Nanobody mutations against an ancillary SecYEG translocon subunit

The target is an ancillary SecYEG translocon subunit from Pseudomonadota, possibly a single domain of it, and the binder is a 112-residue nanobody. No experiment stands behind the structures or binding outcomes here; all are computed predictions.

Target sequence: MNEYETEEQQVAALKKWWKENSSTLIIGLLIGVSALYGWRYYAEQNNVHAVQASDLYMQIAQSVTLQTIDDKTLDINNKLINDYSDTPYAALSSLALAKYEYEKNNIENAAAQLELAIKHANEDTVKQIARLRLIRIYIEQKKYTEAETILNSEHDSAYDAQFAELKGDVYSAQGNLAQARVAYDEAIKLQGFSASKWLKLKRQNLGA

Starting binder: EVQLVESGGGLVQAGGSLRLSCVASGIGANLFFMAWYRQPPGNERDWVATILGDITAYADSVKGRFTVSRDNAKNTLYLQMNSLEPEDTATYYCWDGLEFIWGQGTLVTVSS

The predicted pose of the binder on its target:
């Protein structure tokens, strides 16, 4: 029996086997390729989402820098808050608008934008930056009770130096110079070699 | 007010490495959202790299060669530049994406 198999019969048997099994191999390949392509597409869409939020934020930053806030800018801010709140750029946009409002001397609007940044922050760093800036606005408004409420709130020890400096600013603005010196000295101690020239100048300005 | 000071630029041969530093100072200074830009001689300022929280992004021209990083304890942003090419010759600037301020720039020259 095997002696009567020709090369043509062997080739025909291989072609039949391939035809009967190739659809299974093709289906398996298609499933594998589809899974890899689907994973690649999903990862690319997440990158596009973050890039879109970044581009929208850069438009906000440009408008703030140029002092050209208009309805388009406000629409972009709303889009960031509504569609990109899972990114850092939503809270960062509120910080940028607070800067604009402050530079326009719209102090209450600046405070409102900082409160929105705190509300939408999905990163502790953004929240603490907004809180530190809000304290400065409260000091300027002579709202020392509101400033102290934030200053007495819990924060990560990484912010101890900045909170100490702002305590010094509150005491200094109230005329409590002895307490201001203590607070500024603590801020300088916590910052060590990194203590800013401005912080040292504020302390020096108090004497003793 | 926040201030940015770049350093570490200089002359380096093609294929070499250089590390740039950008020190942030002032009340509210932080490195949460920082970027590097470069301005080649006679050209506009081009984006190089961004660090935002834990996310980094790079221009296609520098991917795999440049690494952005930060040291929060020192308030210093870094740009590690490897496999430098003459086309990397530029003044490099750091940018603060929260304060919208630039540093003064540091010149990098890559000789062939």
């Amino acid at each position: 029996m095997n002696e009567y198999e020709t090369e043509e019969q062997q080739v025909a048997a291989l072609k039949k086997w391939w035809k009967e099994n190739s659809s299974t191999l093709i289906i398996g390949l298609l499933i594998g390729v589809s899974a890899l392509y689907g994973w690649r597409y999903y990862a690319e869409q997440n990158n596009v989402h973050a890039v879109q939020a970044s581009d929208l934020y850069m438009q906000i930053a440009q408008s703030v820098t140029l002092q050209t806030i208009d309805d388009k800018t406000l629409d972009i801010n709303n889009k960031l808050i509504n569609d990109y709140s899972d990114t850092p750029y939503a809270a960062l946009s509120s910080l940028a608008l607070a800067k604009y409002e402050y530079e326009k001397n719209n102090i209450e609007n600046a405070a409102a934008q900082l409160e929105l940044a705190i509300k939408h922050a999905n990163e502790d760093t953004v929240k603490q930056i907004a809180r530190l800036r809000l304290i400065r606005i409260y000091i300027e408004q002579k709202k020392y009770t509101e400033a102290e409420t934030i200053l007495n709130s819990e924060h990560d020890s990484a912010y101890d130096a900045q909170f100490a400096e702002l305590k010094g600013d509150v005491y200094s603005a109230q005329g409590n110079l002895a307490q201001a010196r203590v607070a500024y000295d603590e801020a300088i101690k916590l910052q060590g070699f990194s203590a800013s020239k401005w912080l040292k100048l504020k302390r020096q300005n108090l004497g003793a | 007010e926040v201030q940015l000071v770049e350093s570490g630029g200089g002359l380096v041969q093609a294929g070499g490495s250089l590390r740039l530093s950008c020190v942030a100072s002032g009340i509210g200074a932080n490195l949460f959202f920082m970027a590097w830009y470069r301005q080649p001689p006679g050209n506009e300022r081009d984006w190089v790299a961004t660090i935002l929280g834990d996310i980094t992004a790079y221009a296609d021209s520098v991917k795999g060669r440049f690494t952005v990083s930060r040291d929060n304890a020192k308030n210093t942003l870094y740009l590690q530049m490897n496999s430098l090419e003459p086309e990397d010759t530029a003044t490099y600037y750091c940018w603060d994406g929260l304060e919208f301020i630039w540093g003064q720039g540091t010149l990098v020259t890559v000789s062939s």

Numbering runs sequentially along each chain and follows no antibody scheme. The starting binder sits on a mostly helical surface. In CDR1, I27 lies against target E165 and L166, N30 against target I129, F32 against target E123, T125 and V126, and F33 against target Y57, Y89 and L92. L52 of CDR2 covers target P88, Y89 and L92.

In CDR3, W95 meets target M58, the G97 backbone hydrogen-bonds to target Y57, and E99 forms a salt bridge with target R133. F100 rests among target Y57, A61, V64, A96 and K99. All mutations are in the binder, and each candidate is compared with the parent sequence, meaning the best design so far.

Candidate 1. L98→T has no predicted effect on binding. In CDR3, L98 only grazes target Y57, L92, L95, I129 and R133, and the smaller, more polar threonine is just as loose against target L92, K99 and R133. Elsewhere, binder I27 picks up target R136 and the binder G28 backbone hydrogen-bonds to target Q162, with no net benefit. The starting design remains the parent.

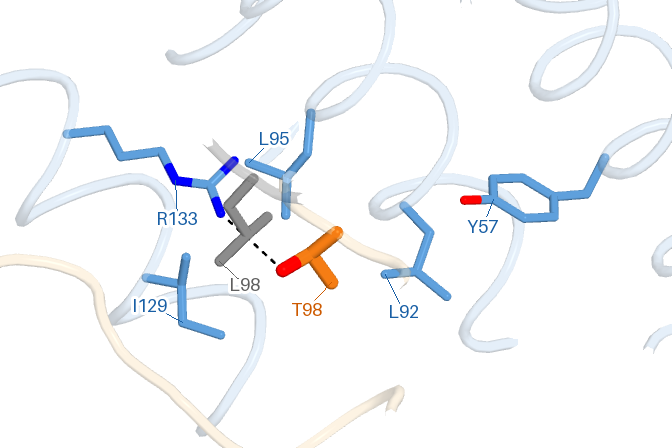
L98→T beside target Y57, L92, L95, I129 and R133, with the old side chain in gray, the new one in orange and target residues in blue. Here and below, any dashes link polar atoms that lie close in one sampled model; a bond that most other predictions lack is treated as absent in the text.

Candidate 2. The predicted binding call for I27→F is a gain. Isoleucine at this CDR1 position reaches target E165 and L166. Phenylalanine keeps both and adds target L132, R136 and Q162 as the pose shifts. The broad ring plausibly covers more of the leucines and the carbon stems of the long polar side chains around them. F27 is carried forward.

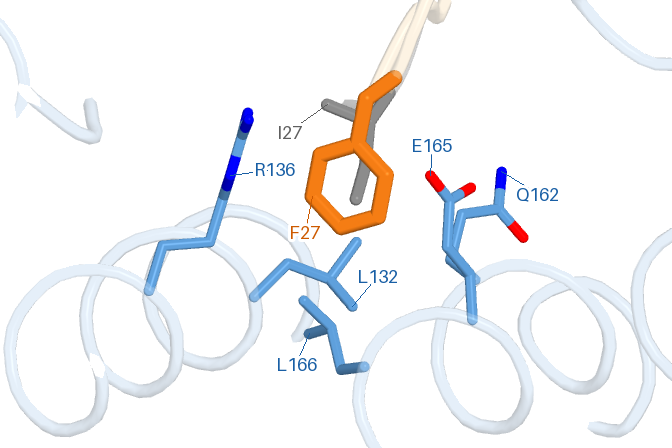
I27→F among target L132, R136, Q162, E165 and L166, with the old binder laid onto the new pose.

Candidate 3. With F100→Y + I101→L in place, the binder is predicted to match the parent sequence. In CDR3, F100 lies against target V64 and A96, whereas tyrosine hydrogen-bonds to target Y57. Position 101 has no stable contact either way. The binder moves, and its F33 loses target Y57 while its L52 loses target Y89. The new bond may simply offset the lost packing. Neither mutation is kept.

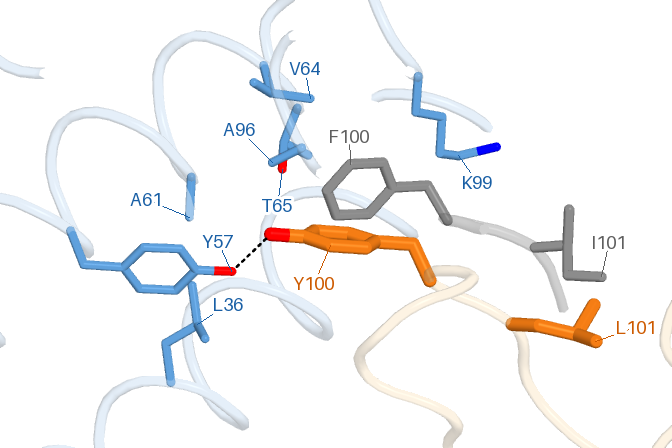
F100→Y + I101→L, with target residues including Y57, A61, V64, A96 and K99.

Candidate 4. Checked computationally, A59→T looks like a wash. Neither alanine nor threonine at this CDR2 position holds a contact with the target, so the added hydroxyl and methyl groups appear to have nothing to work on. A59 stays.

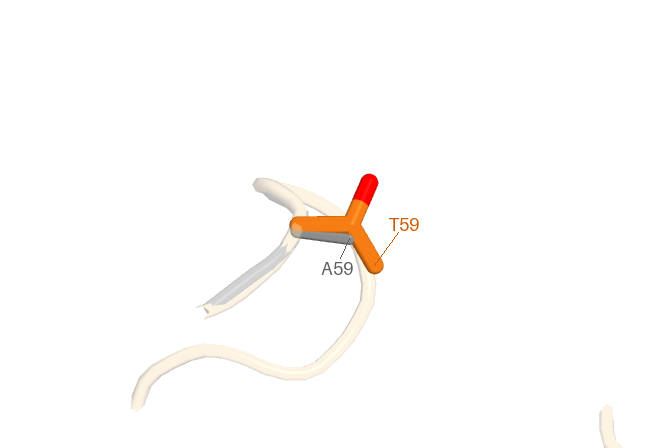
A59→T, with the old binder laid onto the new pose and no target residue close enough to draw.

Candidate 5. Under F27→I + F32→W, the interface is expected to become weaker. The pose changes, and position 27 goes from the broad patch around target R136 and L166 to a glancing touch on R136. W32 keeps the phenylalanine's contacts with target E123, T125 and V126 and adds target L92. Giving up the ring at 27 is a plausible cost, but the larger ring at 32 could also contribute. The parent is unchanged.

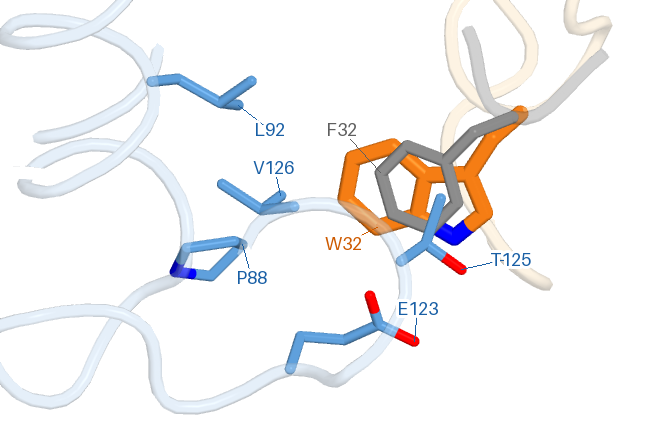
F32→W beside target P88, L92, E123, T125 and V126.

Candidate 6. The computed binding change for F27→I + I55→G is essentially none. In a shifted pose, I27 leaves the phenylalanine's patch and settles against target W198. Position 55 in CDR2 has no lasting contact as isoleucine or glycine. The new contact may compensate for the old ones, so removing F27 does not always carry a predicted penalty. The pair is not adopted.

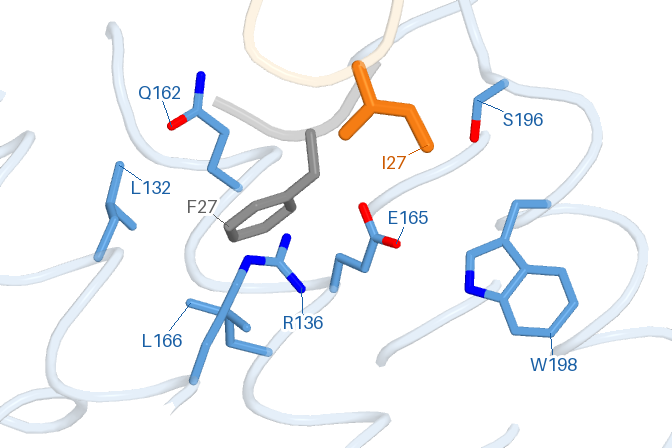
F27→I with target L132, R136, Q162, E165, L166, S196 and W198.

Candidate 7. The predicted effect of I55→S on binding is null. Isoleucine has no consistent partner, while serine rests against target W39, outside the main site. A small polar side chain buries little surface, which may be why the added contact makes no difference. I55 stays.

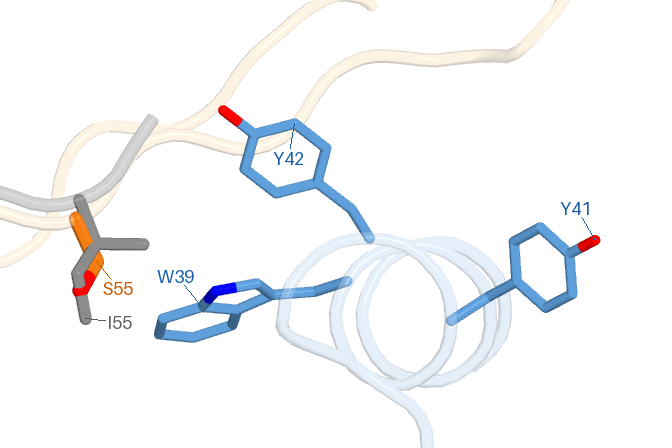
I55→S near target W39, Y41 and Y42.

Candidate 8. For F100→G, the computed call is a loss of binding. The ring's packing against target V64 and A96 disappears, and in the altered pose glycine only brushes target L25 and K99. Removing the side chain probably leaves a nonpolar patch uncovered, and glycine may also loosen CDR3. The parent keeps F100.

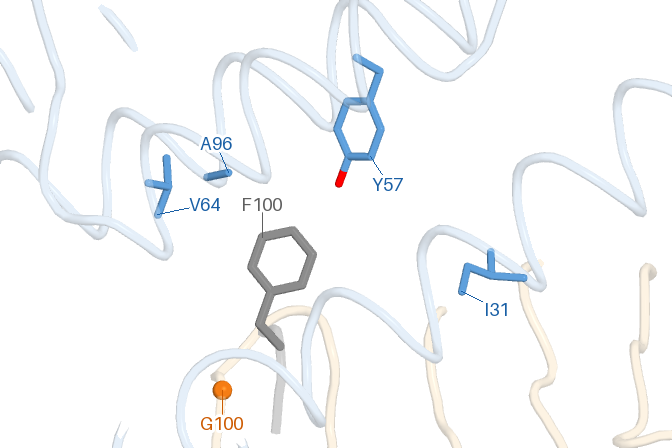
F100→G with target I31, Y57, V64 and A96.

Candidate 9. Carrying F27→I + G97→A, the binder is predicted to underperform the parent sequence. The pose moves, and I27 retains target R136 and E165 but lacks the ring's contacts with target L132, Q162 and L166. Position 97 in CDR3 skims target Y57 both before and after. Thinner packing at 27 could explain the result, as could alanine restricting the loop backbone, and the two cannot be separated here. Both are dropped.

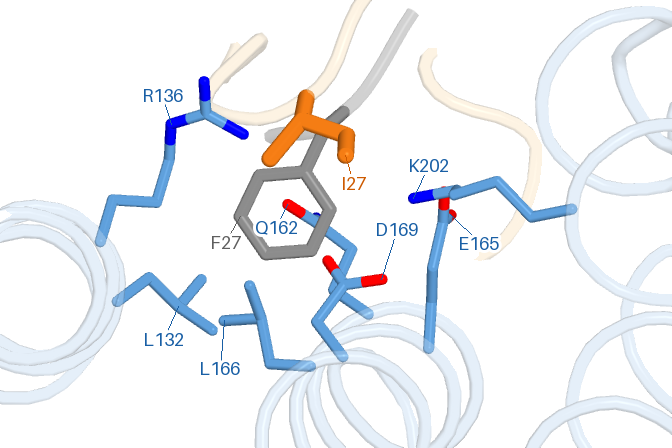
F27→I with target L132, R136, Q162, E165, L166, D169 and K202.

Candidate 10. In the model, A57→V looks like neither an upgrade nor a downgrade. The pose shifts, but binder position 57 in CDR2 makes no persistent contact with either side chain. The extra nonpolar bulk seems to go unused, and A57 stays.

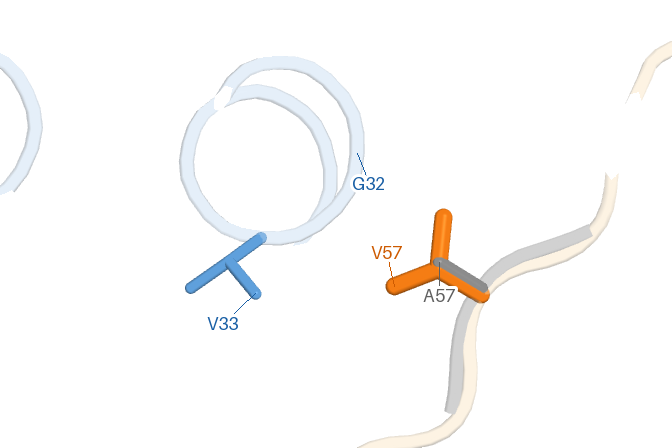
A57→V near target G32 and V33, with the old binder laid onto the new pose.

Candidate 11. Under T50→S, the modelled interface becomes neither stronger nor weaker. The mutation removes a methyl group from CDR2 and keeps the hydroxyl. Although the binder repositions, neither residue engages the target reliably, which fits the flat result. T50 stays.

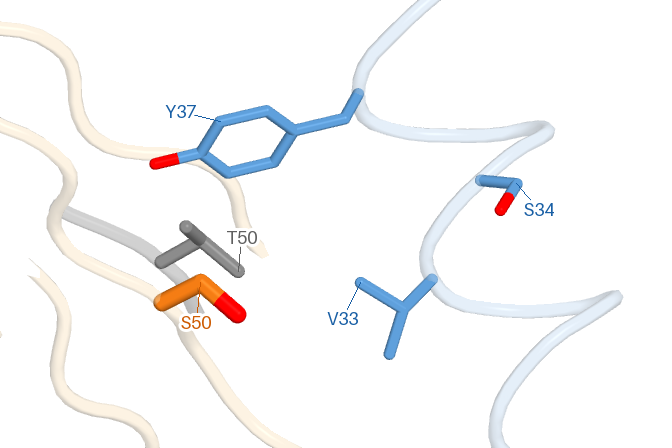
T50→S near target V33, S34 and Y37.

Candidate 12. The predicted change in binding for L98→I is an increase. Both isomers lie against target L92, so the contacts alone do not explain it. The pose shifts, and isoleucine's branch near the backbone may seat CDR3 better. Threonine, also branched there, brought no gain in the earlier parent, so size and nonpolar character may matter too. I98 joins F27 in the parent sequence.

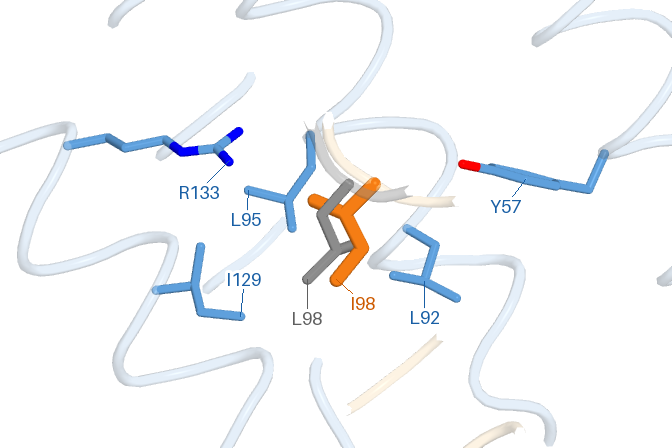
L98→I among target Y57, L92, L95, I129 and R133.

Candidate 13. F33→V has an unfavorable predicted effect on binding. Valine at this CDR1 position still meets target Y57 and L92, but the interface rearranges. Binder F32 gains target L92, binder L52 gains target M58, and the binder E99 backbone hydrogen-bonds to target K99, while binder F100 loses target Y57. The additions apparently cannot replace the surface that the ring buries against the same partners. F33 is retained.

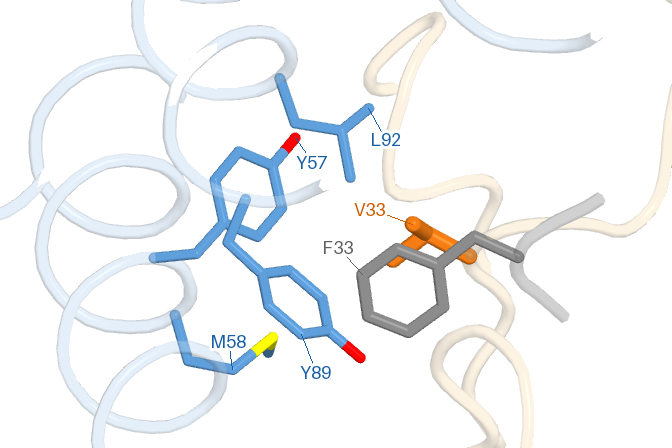
F33→V beside target Y57, M58, Y89 and L92.

Candidate 14. The modelled binding call for F32→Y + E99→R is a loss. Y32 keeps the packing against target E123, T125 and V126 and adds a hydrogen bond to E123. In CDR3, binder E99 had salt bridges with target K99 and R133, whereas arginine puts a positive charge near R133, and the pose shifts. Trading attraction for repulsion is the likelier cause, though neither mutation is tested alone. The parent is unchanged.

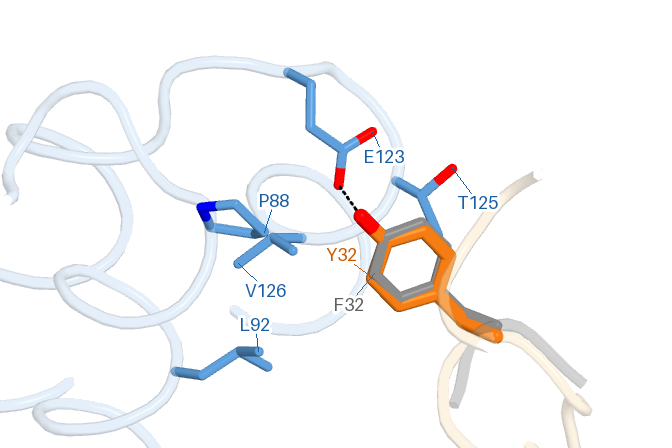
F32→Y beside target P88, L92, E123, T125 and V126.

Candidate 15. With A57→S + F100→L in place, the binder is predicted to outperform the parent sequence. Binder position 57 still has no firm contact. L100 keeps the ring's contacts with target A61, V64 and A96, gives up target Y57 and adds target K99, while binder I98 now reaches target I129. Leucine may fit this largely aliphatic patch better and let CDR3 settle, but a contribution from serine cannot be excluded. Both mutations are carried forward.

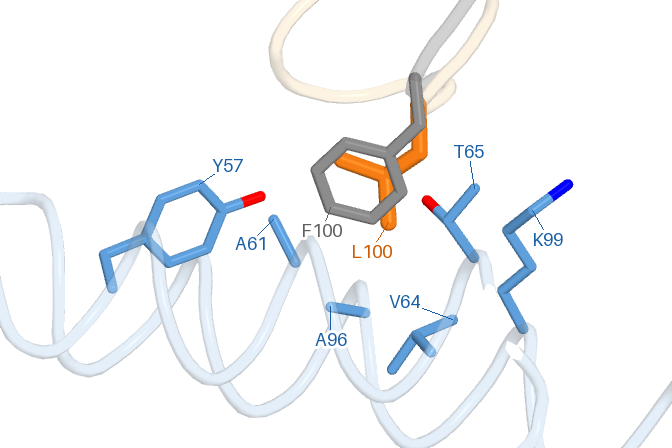
F100→L among target Y57, A61, V64, T65, A96 and K99.

Candidate 16. Checked computationally, F32→L looks like a downgrade. Leucine holds on to target E123 and T125 but no longer reaches target V126. With only one mutation involved, this suggests that the ring's reach to that nonpolar residue is useful. F32 stays.

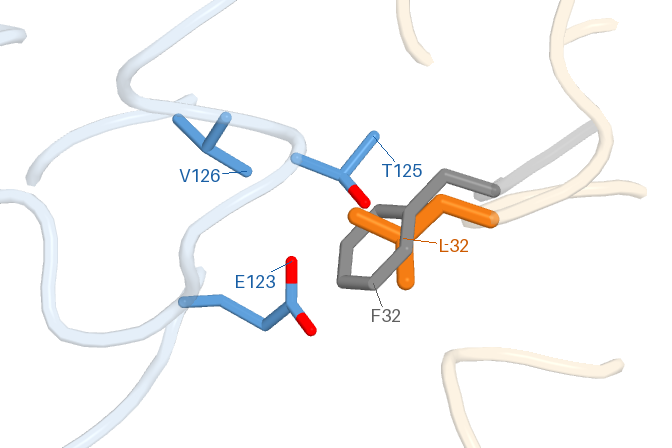
F32→L beside target E123, T125 and V126.

Candidate 17. Under N30→G + L100→F, the interface is expected to weaken. In CDR1, N30 lightly touches target T125 and I129, and glycine loses that touch. F100 keeps all of leucine's partners and adds target Y57, so a longer contact list does not guarantee a better prediction. The result agrees with a preference for leucine at 100, but glycine could equally be responsible by making CDR1 more flexible. Neither mutation is kept.

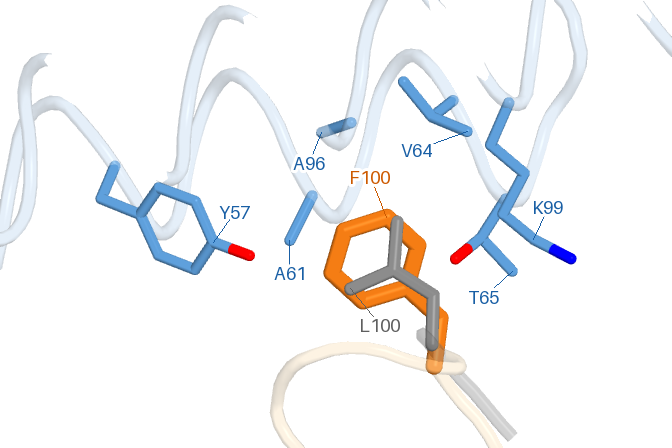
L100→F among target Y57, A61, V64, T65, A96 and K99.

The best design overall is candidate 15, which differs from the start by I27→F + A57→S + L98→I + F100→L. It is predicted to bind far better than the starting design, and its interface is modelled with confidence.

Final binder: EVQLVESGGGLVQAGGSLRLSCVASGFGANLFFMAWYRQPPGNERDWVATILGDITSYADSVKGRFTVSRDNAKNTLYLQMNSLEPEDTATYYCWDGIELIWGQGTLVTVSS

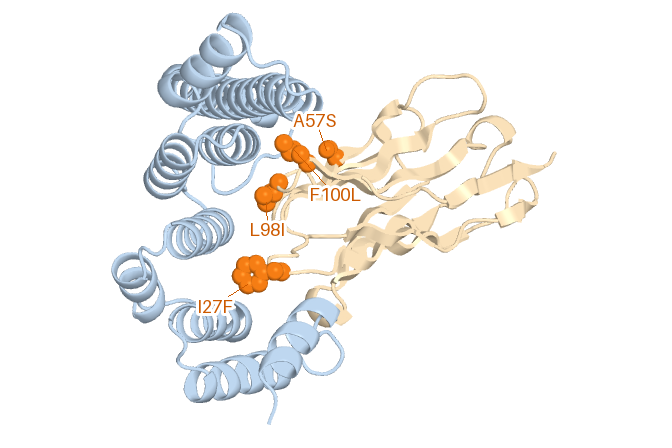
The whole final complex, with the target in pale blue, the binder in pale orange and side chains that differ from the start as orange spheres.

Against this target, the predictions favor aromatic rings in CDR1. Phenylalanine at binder position 27 covers target R136, Q162, E165 and L166, at 32 it spans target E123, T125 and V126, and at 33 it lies against target Y57, Y89 and L92. In CDR3 they favor medium-sized aliphatic side chains, with isoleucine at 98 against target L92 and I129. Leucine suits 100, against target A61, V64, A96 and K99, although its advantage over phenylalanine is never isolated.

The favored design also keeps an acidic residue at binder position 99 opposite target R133, and the G97 backbone bond to target Y57. Binder L52 against target P88 and Y89, and binder W95 against target M58, complete the interface but are never varied.

The predictions argue against shrinking binder F32 or F33, against stripping the side chain from position 100 and, less directly, against placing a positive charge near target R133. The substitutions tried at binder positions 50, 55, 57, 59 and 101, which have little or no contact with the target, show no predicted benefit of their own.